# Antibody Fv variants against ribosomal protein uL24

The target was the bacterial large ribosomal subunit protein uL24.

Target sequence: MGDKIHIKRDDLVLVLSGRDKGKTGIVLKVYPKKKRAVVQGVNFIKKHMRPRSATEQGGIIEMEGTIHVSNLKLICPKCNRPTRISRRKLETGFSVRVCKKCGEVVERS

Starting Fv, numbered sequentially along each chain: VH: QVQLVQSGAEVKKPGASVKVSCKAFGYTFTEYPIHWVRQAPGQGLEWVGWISGDSGKTNYAQKFQGRVTMTRDTSISTAYMELSRLRSDDTAVYYCARRYLKPEGSSIWGQGTMVTVSS VL: DIQMTQSPSSVSASVGDRVTIACRASESIDTILNWYQQRPGKAPQLLIYAASLLASGVPSRFSGSGSGTDFTLTINSLQPEDFATYYCQQTLDLPLTFGGGTKLEIK

This is the structural model for those sequences.
């Protein structure tokens, strides 16, 4: 059915490949269906911004583009190590992420 | 207030054991590991190991493997570090600590427990 | 084990000065590095994580940079409360090793 994304908004992540390999950043947004995310300080792109009114100046700005989540590894907020996750289903039906290196639930209660 | 409160100073003879406690307040103890870090007088910080609050799983620095035991009692939100076969070079302040990096990074440290090993 | 080497071991500076402290890892740790501040007689406190991100409540005069093996902590416009010992720590691999520390003293 739906795919599971190991990364959520506000996670600290390590970039695994590409020009930003080895950088870390906070996840600003996740696009689950595209399996992409926006990470602070990662994958800057240039965009042409058109004027929206006679007084608004257009130009070229830099902003974070998206990066495929397969290039991102969670930095566990509790043990501080880059990690893969496993999932555990709670009695409430909600799923939580579990750090494979320290065994702690990643989510804050 | 979130805080970690440690047991008091200890004076021990070589060959003895010491058990330092670290009681957590103001947060759900089982959701975070407790790290133990020591500091010999006038020296830097040395990581001893950590214990999971939930599962009780441990990881020790190899230097301490076989002499250190970390445990916890979740009913009183308390972690313990026991160091056996003490030597004079185990004289140090022993800290417990919790860290959390989401959404902002923070750390909570105990006040430290001085362990003095002297003949 | 990943060894962390700090330099200098101590530095003497005045209020208002800019100070830079170095930390080097024996192998690449990407940006998986913390900085701690320890004031005399106190427990350490997290200052910077992920090489460059400020911990909660840390003033903007502190900054961190670097990746791979070479890292720096910079303090702009030193304040009286900044006289302390600073430690780096890698958390990539066990054991979670600290640097030897840099003592920042008032001149």
């Amino acid at each position: 059915m739906g795919d599971k994304i190991h990364i959520k908004r506000d996670d600290l992540v390590l970039v695994l490949s590409g020009r930003d390999k080895g950088k870390t950043g906070i996840v600003l947004k996740v696009y689950p269906k595209k399996k992409r995310a926006v990470v602070q300080g990662v994958n800057f792109i240039k965009k042409h911004m058109r004027p929206r009114s006679a007084t608004e100046q257009g130009g070229i700005i830099e902003m974070e583009g998206t990066i495929h989540v397969s290039n991102l590894k969670l930095i566990c907020p509790k043990c501080n190590r880059p990690t893969r996750i496993s999932r555990r289903k709670l009695e409430t039906g909600f799923s939580v992420r579990v750090c494979k290196k320290c065994g702690e639930v990643v989510e804050r209660s | 207030q979130v805080q970690l409160v440690q047991s008091g100073a200890e004076v021990k003879k070589p060959g003895a054991s010491v058990k330092v406690s670290c009681k957590a307040f103001g947060y759900t103890f089982t959701e975070y590991p407790i790290h133990w870090v020591r500091q010999a007088p006038g020296q830097g910080l040395e990581w001893v190991g950590w214990i999971s609050g939930d599962s009780g799983k441990t990881n020790y620095a190899q230097k301490f493997q076989g002499r250190v035991t970390m445990t916890r009692d979740t009913s009183i939100s308390t972690a313990y570090m026991e160091l056996s076969r003490l030597r004079s070079d185990d004289t140090a302040v022993y800290y417990c600590a919790r860290r959390y990096l989401k959404p902002e990074g923070s750390s909570i440290w105990g006040q430290g427990t001085m362990v003095t090993v002297s003949s | 084990d990943i060894q962390m080497t700090q330099s200098p071991s101590s530095v003497s500076a005045s209020v208002g000065d800019r100070v830079t402290i170095a930390c080097r890892a024996s192998e690449s740790i990407d940006t998986i590095l913390n900085w701690y501040q320890q004031r005399p007689g106190k427990a350490p406190q997290l200052l910077i994580y992920a090489a460059s991100l400020l911990a909660s409540g840390v003033p903007s005069r502190f900054s961190g940079s670097g990746s791979g093996t070479d890292f720096t902590l910079t303090i702009n416009s030193l304040q009286p409360e900044d006289f302390a010992t600073y430690y780096c720590q890698q958390t990539l691999d066990l054991p979670l090793t600290f640097g030897g520390g840099t003592k920042l003293e008032i001149k």

All structures and binding outcomes described here were predicted by a model, and none was measured in an experiment.

## The heavy-chain loops around target K78 and N80

The first step made heavy-chain Y32W+L101G. In CDR-H1, Y32 had rested against target K78 and hydrogen-bonded to target R108. In CDR-H3, L101 had contacted target P77 and N80, with a hydrogen bond between its backbone and that of P77. The variant was far less likely to bind, by the model, and the starting Fv remained the working design. No reliable pose emerged. The larger ring may have crowded the site, or glycine may have loosened CDR-H3, but the two effects could not be separated.

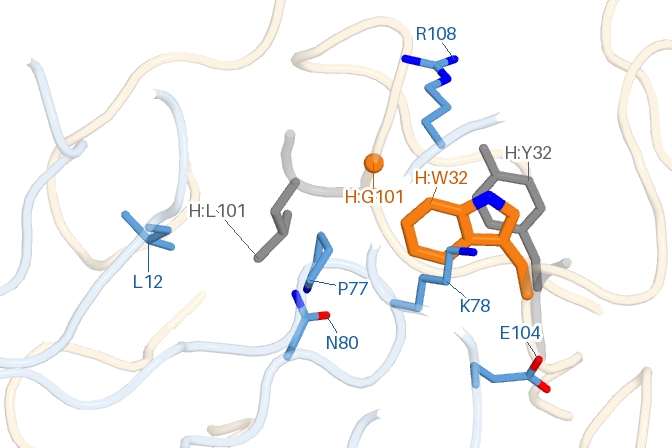
Heavy-chain Y32W+L101G is laid onto the earlier pose near target P77, K78, N80 and R108, with old side chains gray, new ones orange and target residues blue. Dashes in these pictures mark polar contacts in a single prediction; the description keeps to bonds found in a majority of the models.

Heavy-chain P33L replaced a CDR-H1 proline that lay against target K78 and E104. The modelled interface improved, and the replacement was kept. Leucine retained both contacts and also reached target C79 and C102. Covering this cysteine pair with a nonpolar side chain probably outweighed the losses elsewhere, which included a hydrogen bond from the heavy-chain G53 backbone to target E104.

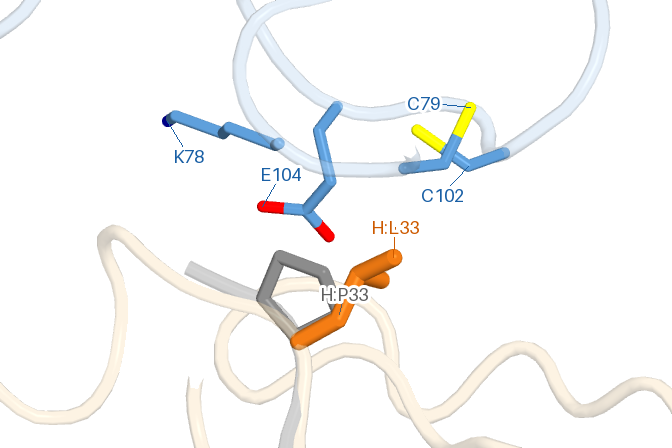
Heavy-chain P33L is shown with target K78, C79, C102 and E104.

The next step combined heavy-chain Y100W + light-chain N34P. Y100, in CDR-H3, had packed against target P77, K78 and R108, while N34, in CDR-L1, had hydrogen-bonded to target N80. The pair was predicted to diminish binding sharply and was dropped. The model could not place the variant with confidence. Proline lacks the amide side chain of asparagine and tryptophan needs more room than tyrosine, so either could have been responsible.

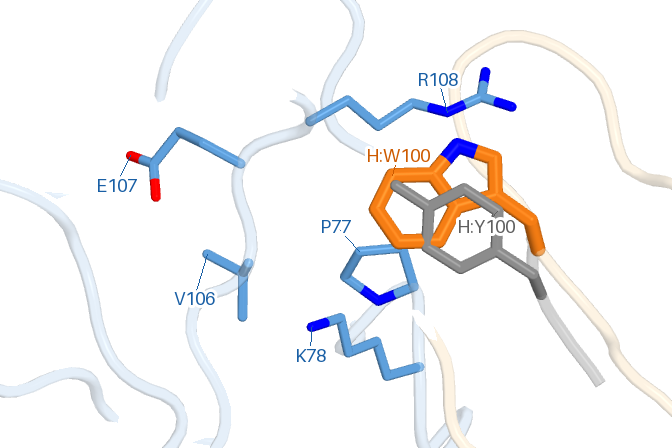
Heavy-chain Y100W is shown among target P77, K78, V106 and R108.

## CDR-L1 and target G22

Light-chain D30G removed a side chain that touched target L14 and G22. The modelled interface deteriorated severely, so aspartate stayed. There was no dependable pose to inspect, but glycine may have made the loop too flexible or left too little to rest against the target strand.

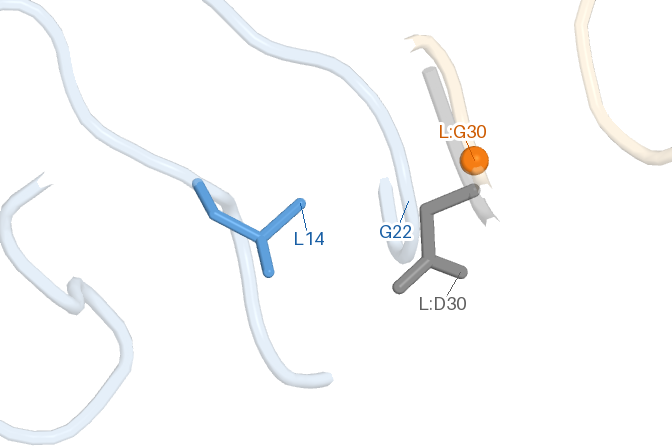
Light-chain D30G appears beside target L14 and G22.

Light-chain T31G removed the neighbouring side chain, which hydrogen-bonded to target T24 and the backbone of target G22. This replacement was predicted to boost binding and entered the working design. G31 bonded to G22 backbone to backbone. Light-chain S67 also gained a bond to that backbone, and light-chain A50 and L53 settled against target L12 and I26, respectively. Losing the branched side chain probably let the light chain sit closer.

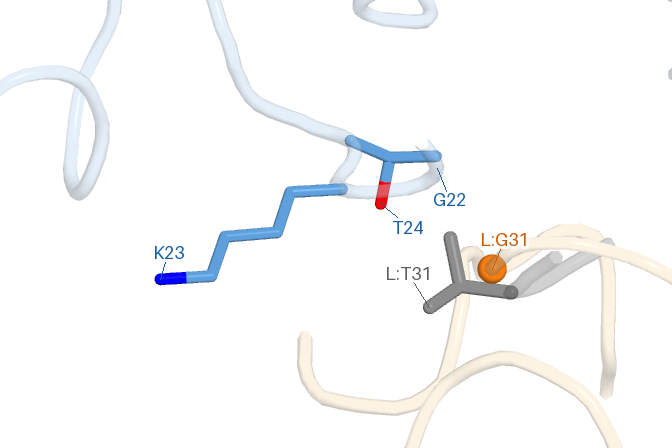
Light-chain T31G appears with target G22, K23 and T24.

## Both chains along the target loop from P77 to P82

In CDR-L3, light-chain L92I altered a residue that contacted target P82 and hydrogen-bonded through its backbone to target R81. Predicted binding was essentially unchanged, and leucine was retained. Isoleucine still met P82 but lacked the bond to R81, suggesting that this bond contributed little.

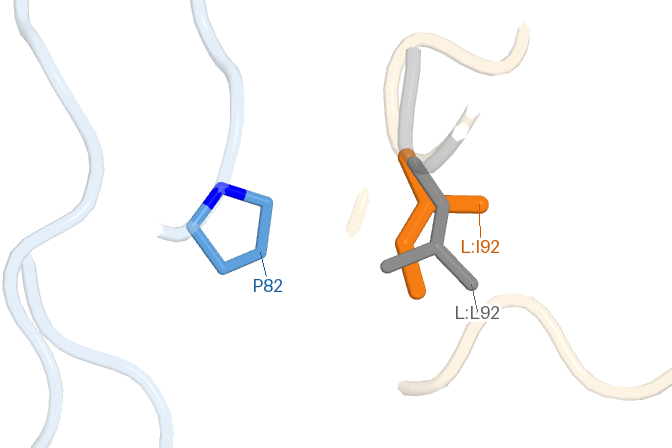
Light-chain L92I is drawn next to target P82.

Heavy-chain Y100F took the hydroxyl off the ring lying against target P77, K78 and R108. By the model, the variant was about as likely to bind as the working design, which kept tyrosine. Phenylalanine made the same contacts, so the ring appeared to matter more than its hydroxyl.

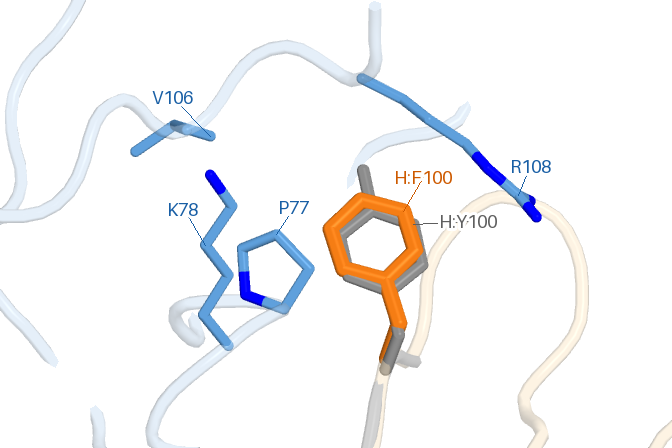
Heavy-chain Y100F is drawn with target P77, K78, V106 and R108.

Light-chain Y49D put an acid in place of a framework tyrosine that touched target L12. The modelled interface neither improved nor deteriorated, and the replacement was not adopted. Aspartate hydrogen-bonded to target N80, while light-chain L53 took up contact with L12. These gains may have been offset by lost polar links, including heavy-chain R99 to target N80 and light-chain S67 to target G22.

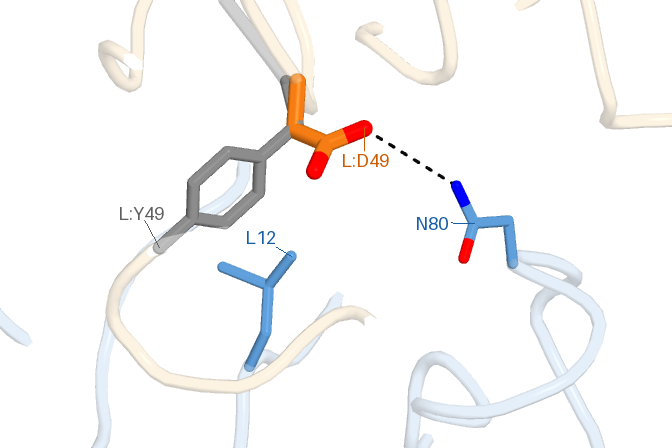
Light-chain Y49D is shown with target L12 and N80.

Light-chain D93Y replaced the CDR-L3 aspartate that formed a salt bridge with target R81. Predicted binding held level, and the working design stayed as it was. Tyrosine only grazed R81. The charge pair thus seemed dispensable, as salt bridges often are when water competes for both partners.

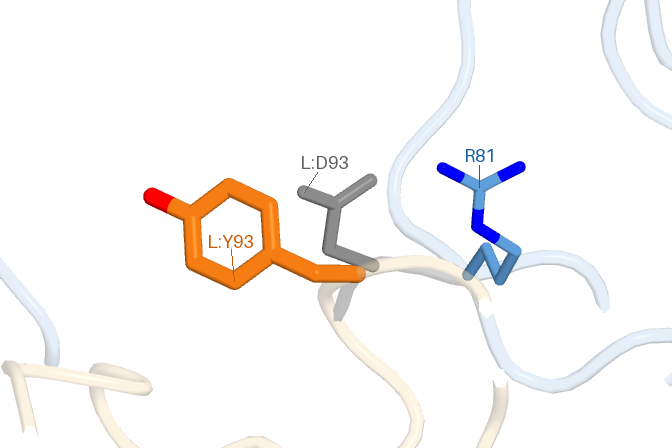
Light-chain D93Y is shown beside target R81.

## CDR-H2 and CDR-H1 near target C102 and R108

Heavy-chain W50I exchanged the CDR-H2 tryptophan resting on target C102 for a smaller, branched residue. The model made this variant much less likely to bind, and it was discarded. Isoleucine had no lasting contact with the target. Nonpolar character alone was apparently insufficient without the reach and broad face of the indole ring.

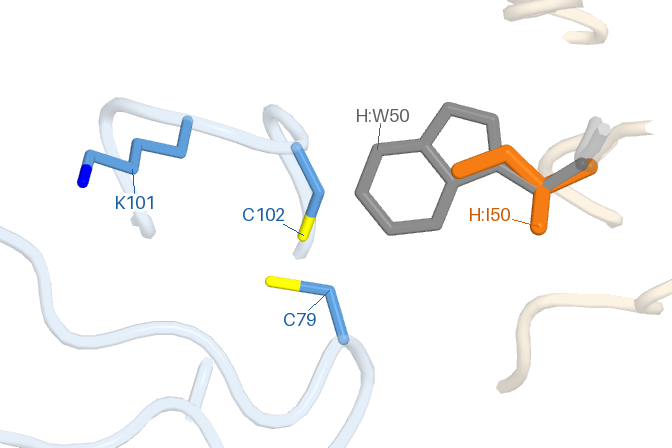
Heavy-chain W50I appears with target C79, K101 and C102.

Heavy-chain Y32N shortened a residue that, in the working design, both leaned on target R108 and hydrogen-bonded to it. There was no appreciable change in predicted binding, and tyrosine remained. Asparagine gave up R108 and made only marginal contact with target K78 and E104, which implied that the tyrosine's interactions were not essential.

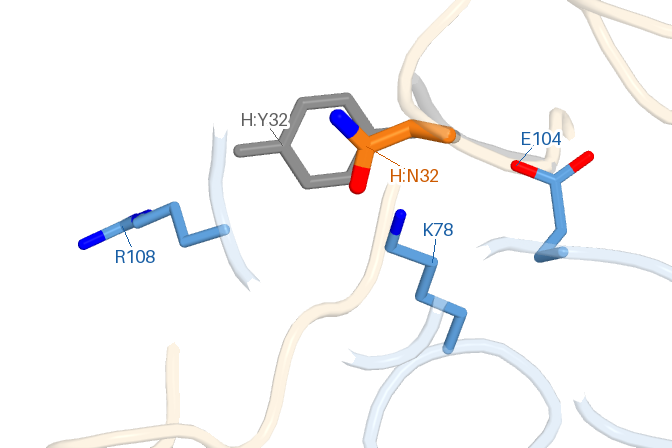
Heavy-chain Y32N appears with target K78, E104 and R108.

## CDR-L1 beside target L14

Light-chain D30S returned to the aspartate contacting target L14 and G22. The variant was no more or less likely to bind, by the model, and was not carried forward. Serine touched only G22. Neither the charge nor the L14 contact therefore seemed necessary, and the earlier glycine result more plausibly reflected a looser backbone or the absence of any side chain.

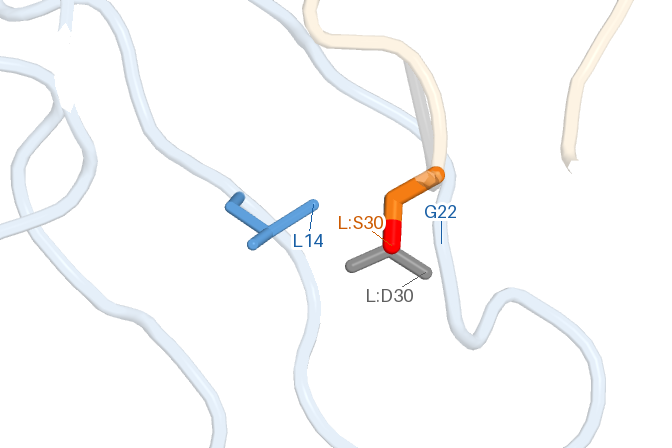
Light-chain D30S is drawn with target L14 and G22.

## The region around target N80 and its flanks

Heavy-chain R99P replaced a CDR-H3 arginine that lay against target N80 and hydrogen-bonded to it. The step was predicted to boost binding, and proline joined the working design. It only brushed target P77, K78 and N80. Heavy-chain Y32 regained contact with K78, while the salt bridge from light-chain D93 to target R81 disappeared. These contacts did not explain the gain. Proline may have steadied the loop, or removing a positive charge may have suited this rather basic stretch of the target.

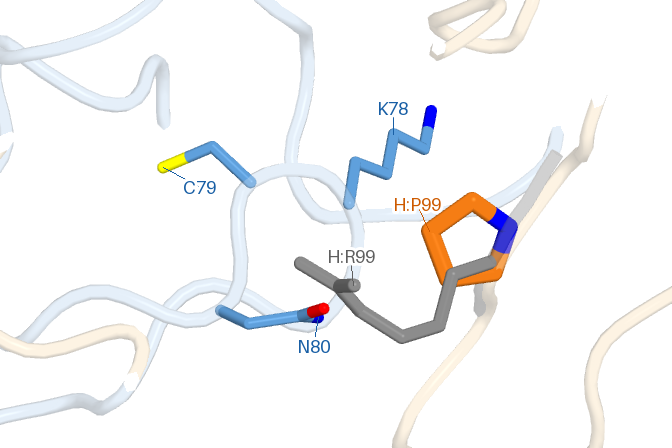
Heavy-chain R99P is shown near target K78, C79 and N80.

Light-chain L92Y introduced a ring where leucine met target P82 and bonded through its backbone to target R81. The modelled interface was about as good as before, so leucine stayed. Like isoleucine, tyrosine kept P82 and lost the backbone bond. Light-chain D93 recovered its salt bridge, and heavy-chain Y32 lost target K78. Various bulky side chains seemed able to cover P82.

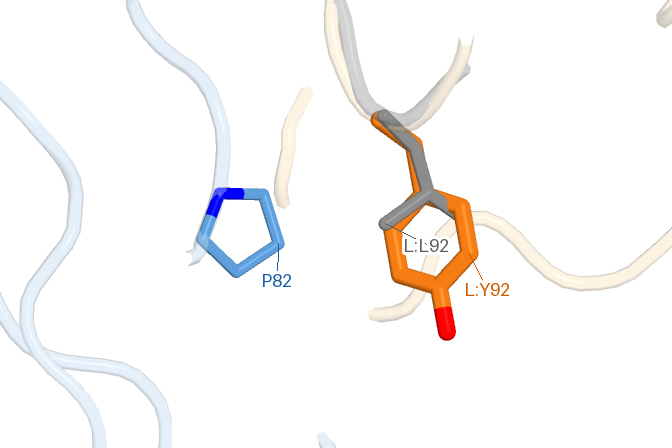
Light-chain L92Y is shown against target P82.

In CDR-H2, heavy-chain D54Y enlarged a residue that had no consistent contact with the target. Predicted binding hardly moved, and the replacement was set aside. Tyrosine merely skimmed target R88 and E104, probably too lightly to bury useful surface.

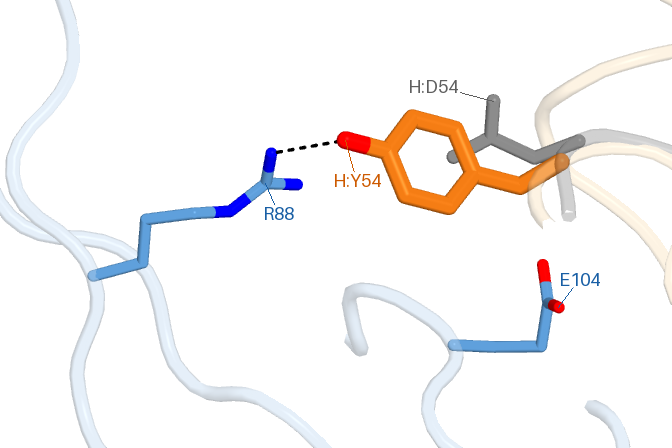
Heavy-chain D54Y appears near target R88 and E104.

Light-chain I32V trimmed a CDR-L1 side chain that touched target I75 and P82. The model rated binding about equally likely, and isoleucine was retained. Valine kept P82 but no longer reached I75, and the salt bridge from light-chain D93 to target R81 returned. The I75 contact was presumably either minor or compensated.

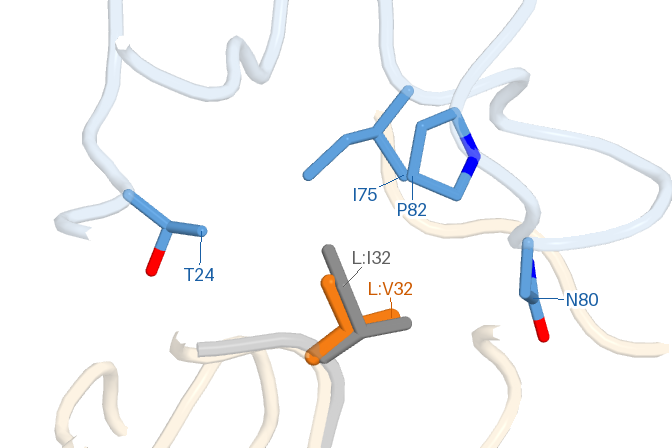
Light-chain I32V appears among target T24, I75, N80 and P82.

Heavy-chain L101M + light-chain L96Q changed CDR-H3 and CDR-L3 together. L101 had contacted target N80 and shared a backbone hydrogen bond with target P77, whereas L96 had no stable target contact. The modelled interface improved, and both replacements were kept. Methionine preserved the leucine's interactions, and glutamine lightly touched target C79. Light-chain N34 and T91 gained hydrogen bonds to N80. A better-organized polar pocket around N80 was a plausible cause, although neither replacement could be credited alone.

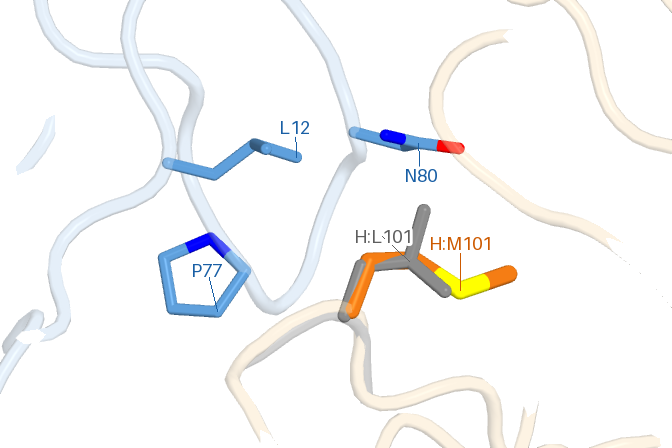
Heavy-chain L101M is drawn with target L12, P77 and N80.

## CDR-H1 and target S109

Heavy-chain E31D shortened an acidic residue that touched and hydrogen-bonded to target S109, with its backbone bonded to target K78. Predicted binding was much the same, and glutamate stayed. Aspartate kept the backbone bond and still touched S109, but lost the hydrogen bond to it, while heavy-chain K102 lost contact with target D10. Neither lost interaction appeared important.

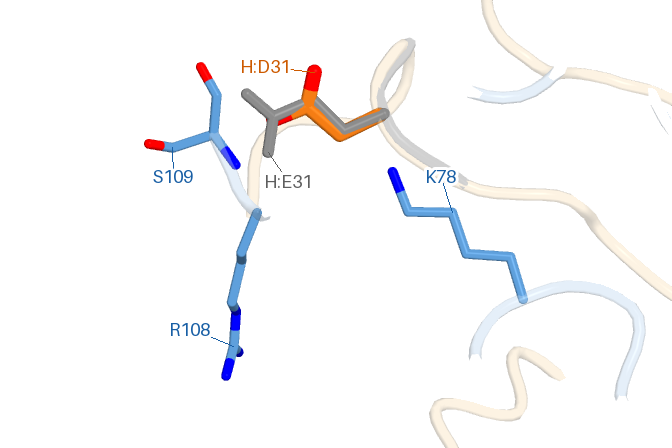
Heavy-chain E31D is drawn with target K78, R108 and S109.

## The interface as a whole

The best design of the series carried heavy-chain P33L+R99P+L101M and light-chain T31G+L96Q. By the model, it was far more likely to bind than the starting Fv, and its interface was predicted with confidence.

Its sequence: VH: QVQLVQSGAEVKKPGASVKVSCKAFGYTFTEYLIHWVRQAPGQGLEWVGWISGDSGKTNYAQKFQGRVTMTRDTSISTAYMELSRLRSDDTAVYYCARPYMKPEGSSIWGQGTMVTVSS VL: DIQMTQSPSSVSASVGDRVTIACRASESIDGILNWYQQRPGKAPQLLIYAASLLASGVPSRFSGSGSGTDFTLTINSLQPEDFATYYCQQTLDLPQTFGGGTKLEIK

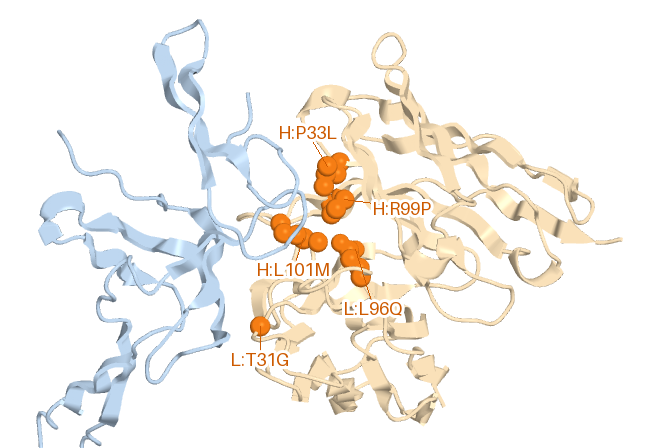
The whole complex is shown with the target pale blue, the binder pale orange and the side chains that differ from the start as orange spheres.

The predictions favored nonpolar cover for target C79 and C102, supplied by leucine at heavy-chain 33 and tryptophan at heavy-chain 50. Along the target loop from P77 to P82, they favored proline over arginine at heavy-chain 99, tyrosine or phenylalanine at 100, and a long nonpolar residue at 101 with its backbone bonded to P77. Methionine there was favored in combination with light-chain Q96. Light-chain N34 and T91 provided polar partners for target N80, and hydrophobic side chains at light-chain 32 and 92 covered target P82. Beside target G22, the model preferred glycine at light-chain 31 but a side chain, even a small one, at 30.

The salt bridge to target R81 and the side-chain hydrogen bonds to target R108 and S109 each appeared optional. The replacements to avoid, on these predictions, were heavy-chain W50I and light-chain D30G, along with two pairs whose members were not tested singly: heavy-chain Y32W+L101G, and heavy-chain Y100W + light-chain N34P.